Designing a minibinder against a bacterial death-on-curing family protein

The site on this bacterial death-on-curing family protein posed a mixed chemical problem: a binder had to cover hydrophobic side chains on neighbouring helices while accommodating a polar edge of arginine, histidine and aspartate. All structures and outcomes here were computed by structure prediction, and no binding was measured.

Target sequence: MMPLQSYGGEDLYPTIIDKAARLAFGLINNHPFIDGNKRIGTHAMLVFLALNDVELSYGDDELIDVIMSVAAGETNEKALRAWISSH

Starting binder, 91 residues: NEENERILEKLLRFIAEQVIDPIGKAILFGIVLAAFEDPEADLKESLRRAKEFLEKVPEIEEVKKMSPEVRENVIKAAKELIKKIDELLSQ

The two are predicted to dock like this:
Amino acid sequence: MMPLQSYGGEDLYPTIIDKAARLAFGLINNHPFIDGNKRIGTHAMLVFLALNDVELSYGDDELIDVIMSVAAGETNEKALRAWISSH
Amino acid sequence: NEENERILEKLLRFIAEQVIDPIGKAILFGIVLAAFEDPEADLKESLRRAKEFLEKVPEIEEVKKMSPEVRENVIKAAKELIKKIDELLSQ
């Protein structure tokens, strides 16, 4: 079975991806951490996806670039969600 | 280093056992993993970083958006992690 399929035919996959994007975006940009916002957001997102059997396909440089783009305000939550969905 | 990995595993296991909500669990895992990201860092340095991050948990917007019960569970787990960290730092 593909790990991204909804249980019982429900539409859980889009909800899981949306939650992951919101989590990452919030922790990277809206968190009160002085240092480590990017690292915390990255790890939390990846752990959340792993807890839901979602594995992303990306190169290390690609992940770093998208996270830095979010932190710089160059990528919004919707675009981050699209990035996760396409990987 | 092996000591950092042993302590990291204990903290992660505590989170897995005490936090029910997947978002809350992911947040606390992310904090602890980020604090221990450099395996060559001194254990006390990693613990101090983890404590600093954990103290900010109630200020996280994603935590504030949680239902009161879930939010209380996450904040309580963060406080207990801080207590464990303080005990380790006092050694």

In the starting model, the binder's second helix lay across target Leu23, Ile40, Val47 and Phe48, while its third helix and the following loop met target Pro32 and Phe33. Each variant was made from the best design so far and compared with it.

1. L33F+A34L was predicted to make recognition of the target deteriorate sharply. In the second helix, binder Leu33 had rested on target His43, and binder Ala34 on target Arg39 and Ile40. The variant could not be placed reliably, which suggested crowding, although neither enlargement was tested alone.

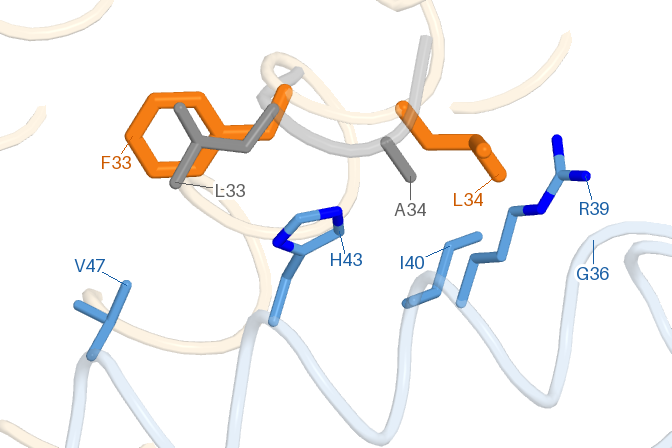
L33F+A34L near target Arg39, Ile40 and His43, with old side chains gray, new ones orange and target residues blue. Here and below, any dashes link polar atoms that lie close in one sampled model; the description keeps to bonds found in a majority of the models.

2. Following I20S, the binder was expected to bind about as strongly as before. Neither isoleucine nor serine at this loop position kept a steady contact with the target, which probably explained the indifference. The substitution was not kept.

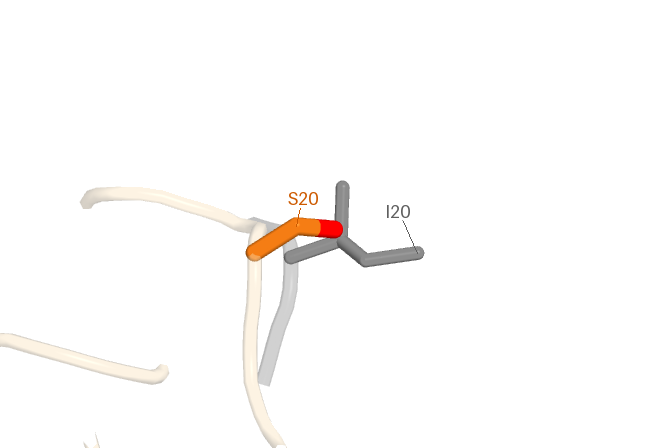
I20S, with no target residue close enough to be drawn.

3. P22L+E37N was predicted to be highly detrimental to binding. Binder Pro22 had touched target Phe48, and binder Glu37 had formed a salt bridge with target Arg39. No dependable complex emerged. Neutral asparagine cannot preserve that charge pairing, a plausible but unisolated cause.

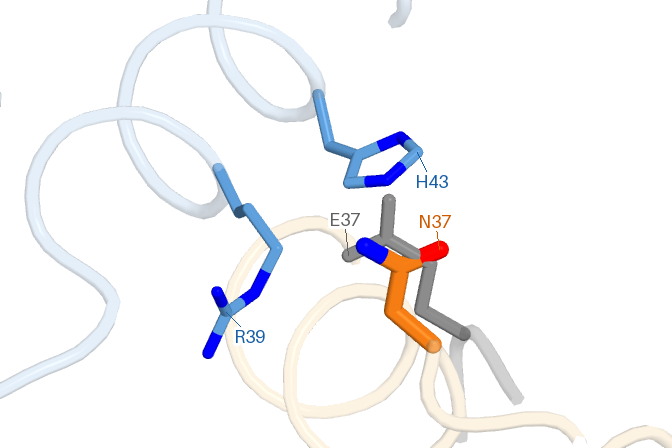
E37N laid onto the earlier design's pose, beside target Arg39 and His43.

4. The I23W+I27M variant had weaker computed binding than the best design so far. Both binder isoleucines had contacted target Leu23, with position 23 also meeting target Phe48. These contacts survived. Tryptophan added target Lys19 and Arg22, hydrogen bonding to the Lys19 backbone, and methionine added target Leu27. The wider contacts did not explain the decline.

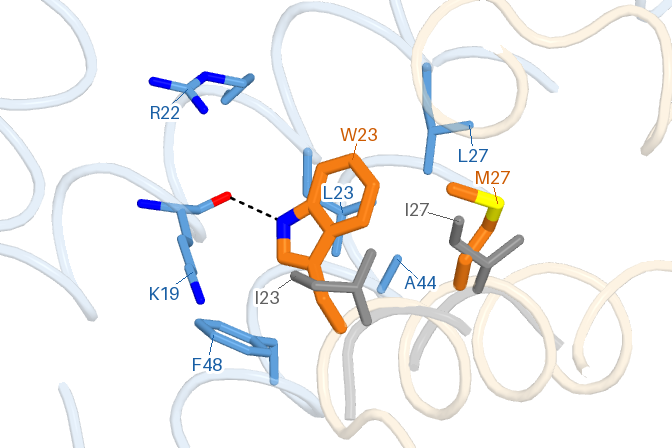
I23W+I27M among target Lys19, Arg22, Leu23, Leu27 and Phe48.

5. The binder bearing I23V+E37R was modelled as engaging the target far less tightly. Its bound position became uncertain. Valine shortened a side chain that had met target Leu23 and Phe48, while arginine reversed the charge facing target Arg39. Repulsion in place of a salt bridge seemed the likelier problem.

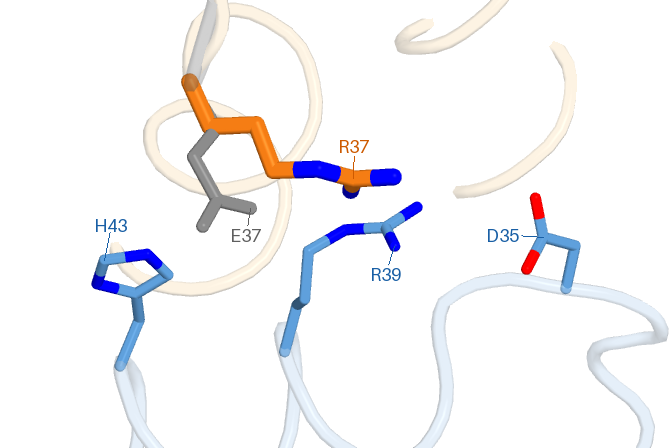
E37R superimposed on the earlier pose, near target Asp35, Arg39 and His43.

6. F29M greatly improved predicted binding. Methionine in the second helix lay against target Val47, as phenylalanine had, and binder Ala26 now reached that valine too. A flexible chain replacing a rigid ring may have let the helix settle more snugly. F29M was carried forward.

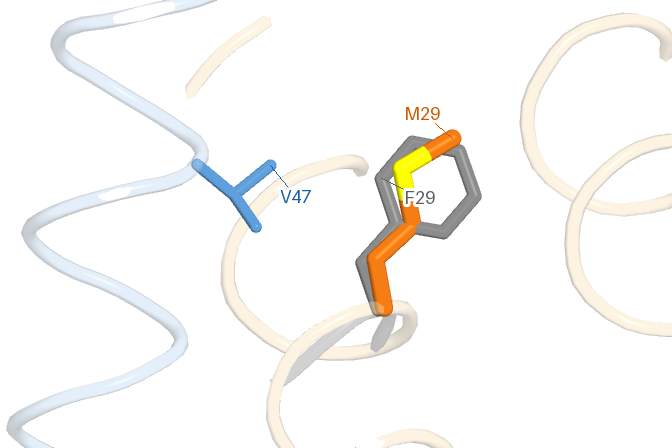
F29M beside target Val47.

7. With K25L+G30W, recognition was expected to deteriorate severely. Binder Lys25 had leaned on target Leu51, and binder Gly30 had only grazed target Ile40, His43 and Ala44. The prediction found no convincing arrangement. Tryptophan probably needed more room than the glycine site offered, though the lysine replacement may have contributed.

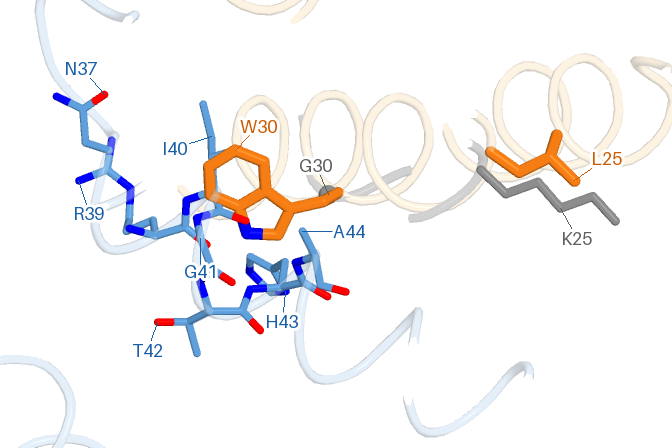
K25L+G30W laid onto the earlier pose, with target Ile40, His43 and Ala44.

8. Following I27Q+I60V, the binder was predicted to bind far more weakly. Binder Ile27 had covered target Leu23, and Ile60 in the binder's loop had met target Pro32 and Phe33. No trustworthy new contacts could be read. Burying a polar glutamine amide against leucine was one plausible cost.

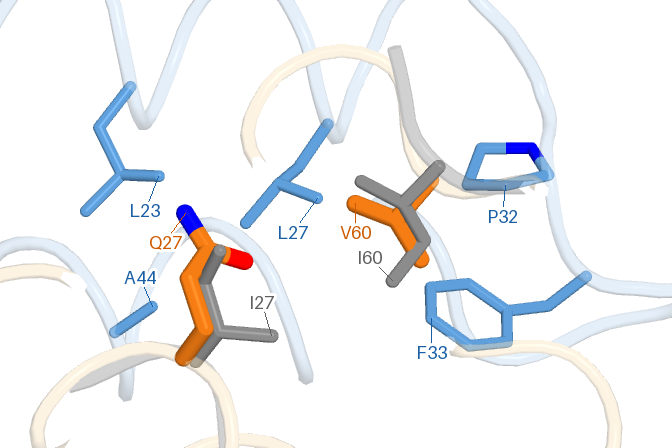
I27Q+I60V overlaid on the earlier pose, near target Leu23, Leu27, Pro32 and Phe33.

9. I23F+E59R was predicted to be detrimental to binding. Phenylalanine retained target Leu23 and Phe48 and added Lys19, while arginine lost the faint contact of binder Glu59 with target Pro32. Together with variant 4, this hinted that aromatic bulk suited binder position 23 poorly, although both variants carried a second substitution.

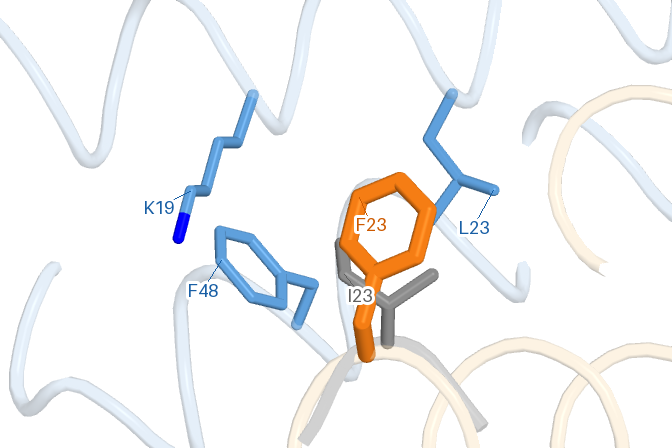
I23F among target Lys19, Leu23 and Phe48.

10. For P22K+L33K, computed binding was far weaker than that of the best design so far. The replaced residues had contacted target Phe48 and His43, respectively, and the variant had no reliable docking position. Either lysine may have been forced to shed water without a compensating negative charge.

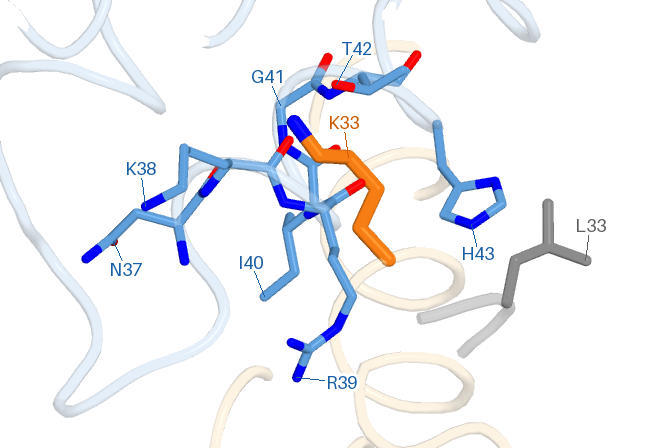
L33K placed on the earlier pose, near target Arg39, Ile40 and His43.

11. The binder carrying K25M+A26V was expected to hold the target much less tightly. Binder Lys25 had met target Leu51, while binder Ala26 had nestled among target Ala44, Val47 and Phe48. The complex became uncertain, perhaps because branched valine overfilled the alanine's space. Methionine's share remained unknown.

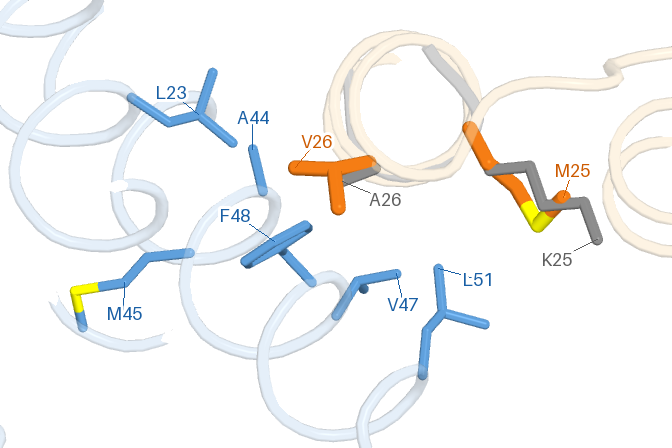
K25M+A26V laid onto the earlier pose, with target Ala44, Val47, Phe48 and Leu51.

12. R49Q+E62G greatly weakened predicted binding. In the third helix, binder Arg49 had paired with target Asp35 while lying near the like-charged target Arg39. Glutamine instead hydrogen bonded to that arginine. In the fourth helix, binder Glu62 had rested on target Leu23 and Gly26, whereas glycine only brushed target His31. Lost charge pairing, packing or helix stability may have outweighed the gains, which included a backbone hydrogen bond from binder Ala34 to target Arg39.

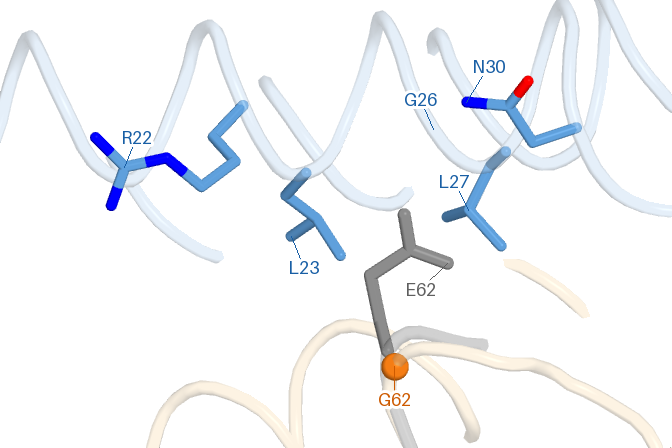
E62G near target Arg22, Leu23, Gly26 and Leu27.

13. A26W was predicted to impair recognition drastically. No credible bound arrangement remained. The indole presumably could not fit where alanine had met target Ala44, Val47 and Phe48, and this lone substitution supported the size limit suspected in variant 11.

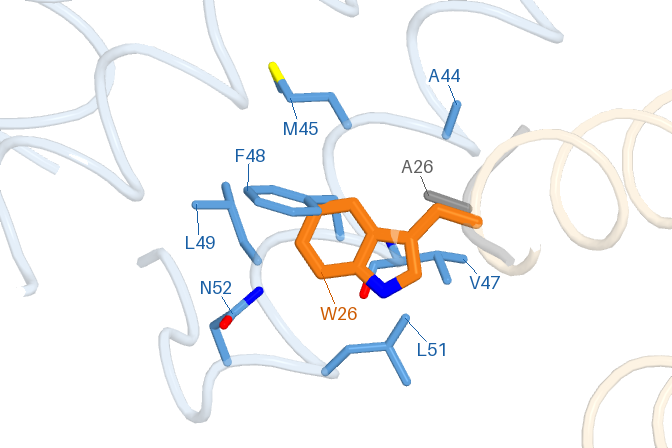
A26W superimposed on the earlier pose, among target Ala44, Val47, Phe48 and Leu51.

14. Following G30A+I60V, the binder bound more strongly in the model. Alanine sat against target Ile40, His43 and Ala44, which glycine had scarcely reached. Valine kept target Pro32 and exchanged Phe33 for Leu27, while binder Ala34 and Glu37 lost their packing against target Arg39. The added methyl may have filled a small gap and steadied the helix, but neither substitution was isolated. Both were carried forward.

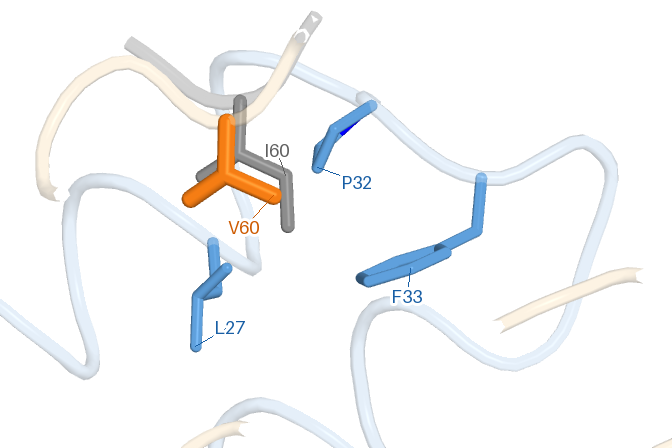
I60V beside target Leu27, Pro32 and Phe33.

15. P22L+F53Y was predicted to be beneficial for binding. Leucine preserved proline's contact with target Phe48. In the third helix, tyrosine retained the ring's contacts with target Phe33, Asp35 and Ile40 and added hydrogen bonds to target Asp35 and Arg39. Its hydroxyl appeared to suit this polar edge, though leucine may also have helped. Both were kept, and leucine's acceptance here cast further suspicion on E37N in variant 3.

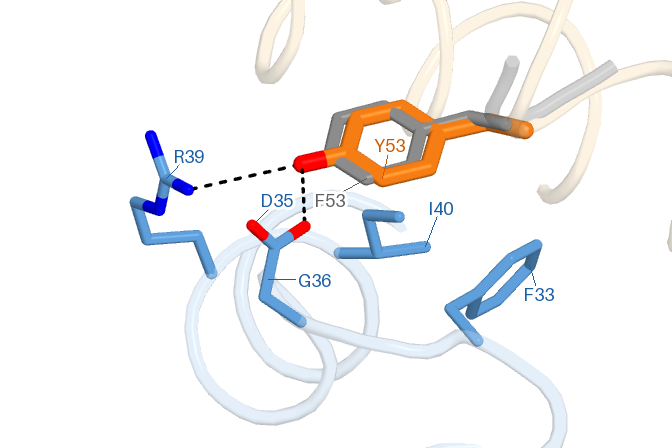
F53Y among target Phe33, Asp35, Arg39 and Ile40.

16. The modelled binding of R49H+E62D fell far below that of the best design so far. Binder Arg49 by then had no steady target partner, and binder Glu62 touched target Leu23. The variant could not be positioned with confidence. Aspartate may have been too short, but these contacts hardly explained so large a loss.

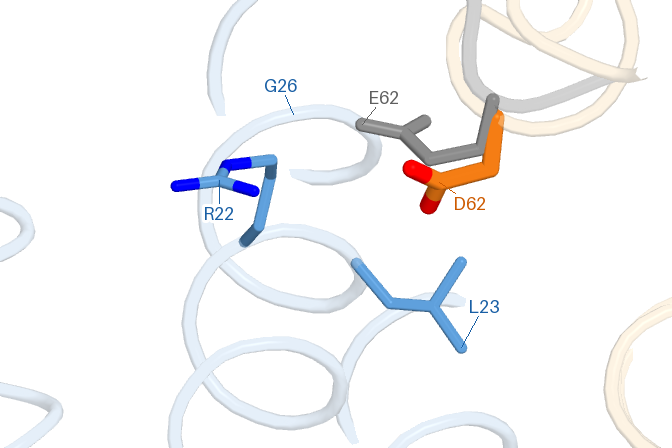
E62D overlaid on the earlier pose, near target Arg22, Leu23 and Gly26.

17. The binder bearing I23V was expected to engage the target about as tightly as the best design so far. Valine still reached target Leu23 and Phe48, so isoleucine's extra carbon seemed dispensable, pointing to E37R as the liability in variant 5. Isoleucine was retained.

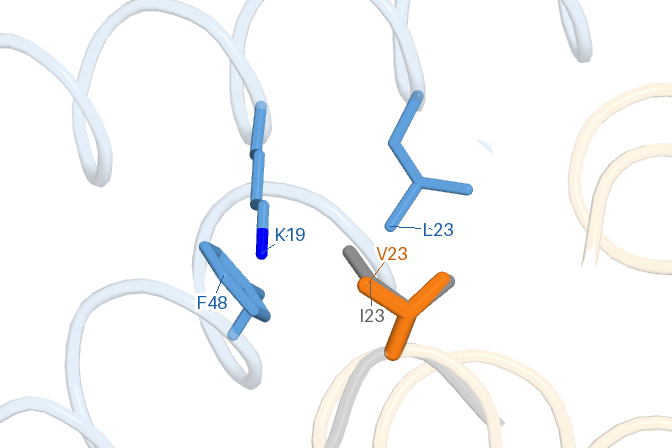
I23V beside target Lys19, Leu23 and Phe48.

18. L33G weakened predicted binding. Glycine gave up leucine's contact with target His43 and may also have loosened the second helix. New contacts from binder Leu22 to target Leu51 and binder Lys56 to target Pro32 apparently did not compensate, and binder Leu33 stayed.

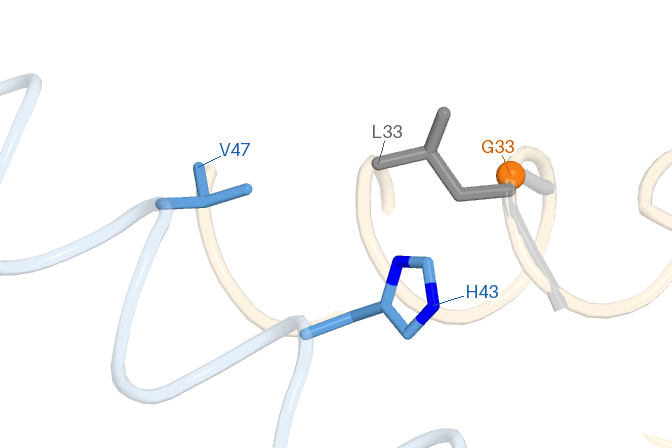
L33G near target His43 and Val47.

The best design overall combined P22L+F29M+G30A+F53Y+I60V. It had a confidently modelled interface and was predicted to bind far better than the starting binder.

Final sequence: NEENERILEKLLRFIAEQVIDLIGKAILMAIVLAAFEDPEADLKESLRRAKEYLEKVPEVEEVKKMSPEVRENVIKAAKELIKKIDELLSQ

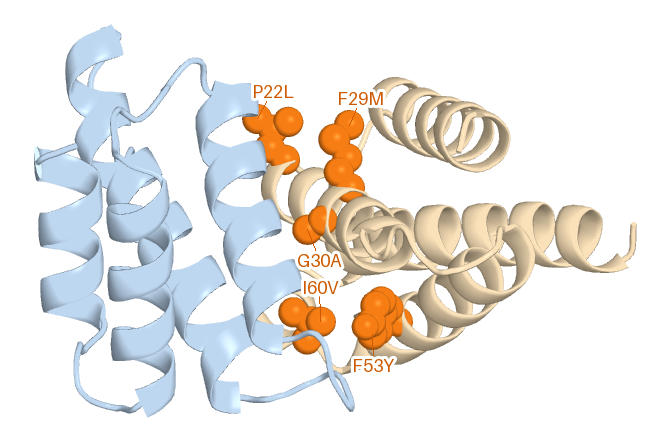
The final complex, with the target pale blue, the binder pale orange and side chains that differ from the start as orange spheres.

The predictions favored a largely hydrophobic second helix with carefully graded side chains. On the binder, that meant leucine at 22 against target Phe48, isoleucine or valine at 23 and isoleucine at 27 against target Leu23, and leucine at 33 against target His43. Methionine at 29, facing target Val47, was the only gain traced to a single substitution. Alanine suited the close approaches at binder positions 26, 30 and 34. Around this core, the favored design set binder Tyr53 against target Asp35 and Arg39, binder Val60 against target Leu27 and Pro32, and binder Glu37 in a hydrogen bond with target His43.

The predictions argued directly against tryptophan at binder position 26 and glycine at 33. With less certainty, because the substitutions came in pairs, they disfavored bulk at 30 and 34, aromatics at 23, polar or charged residues at 22, 27 and 33, removing the negative charge at 37, and replacing binder Arg49 and Glu62 together.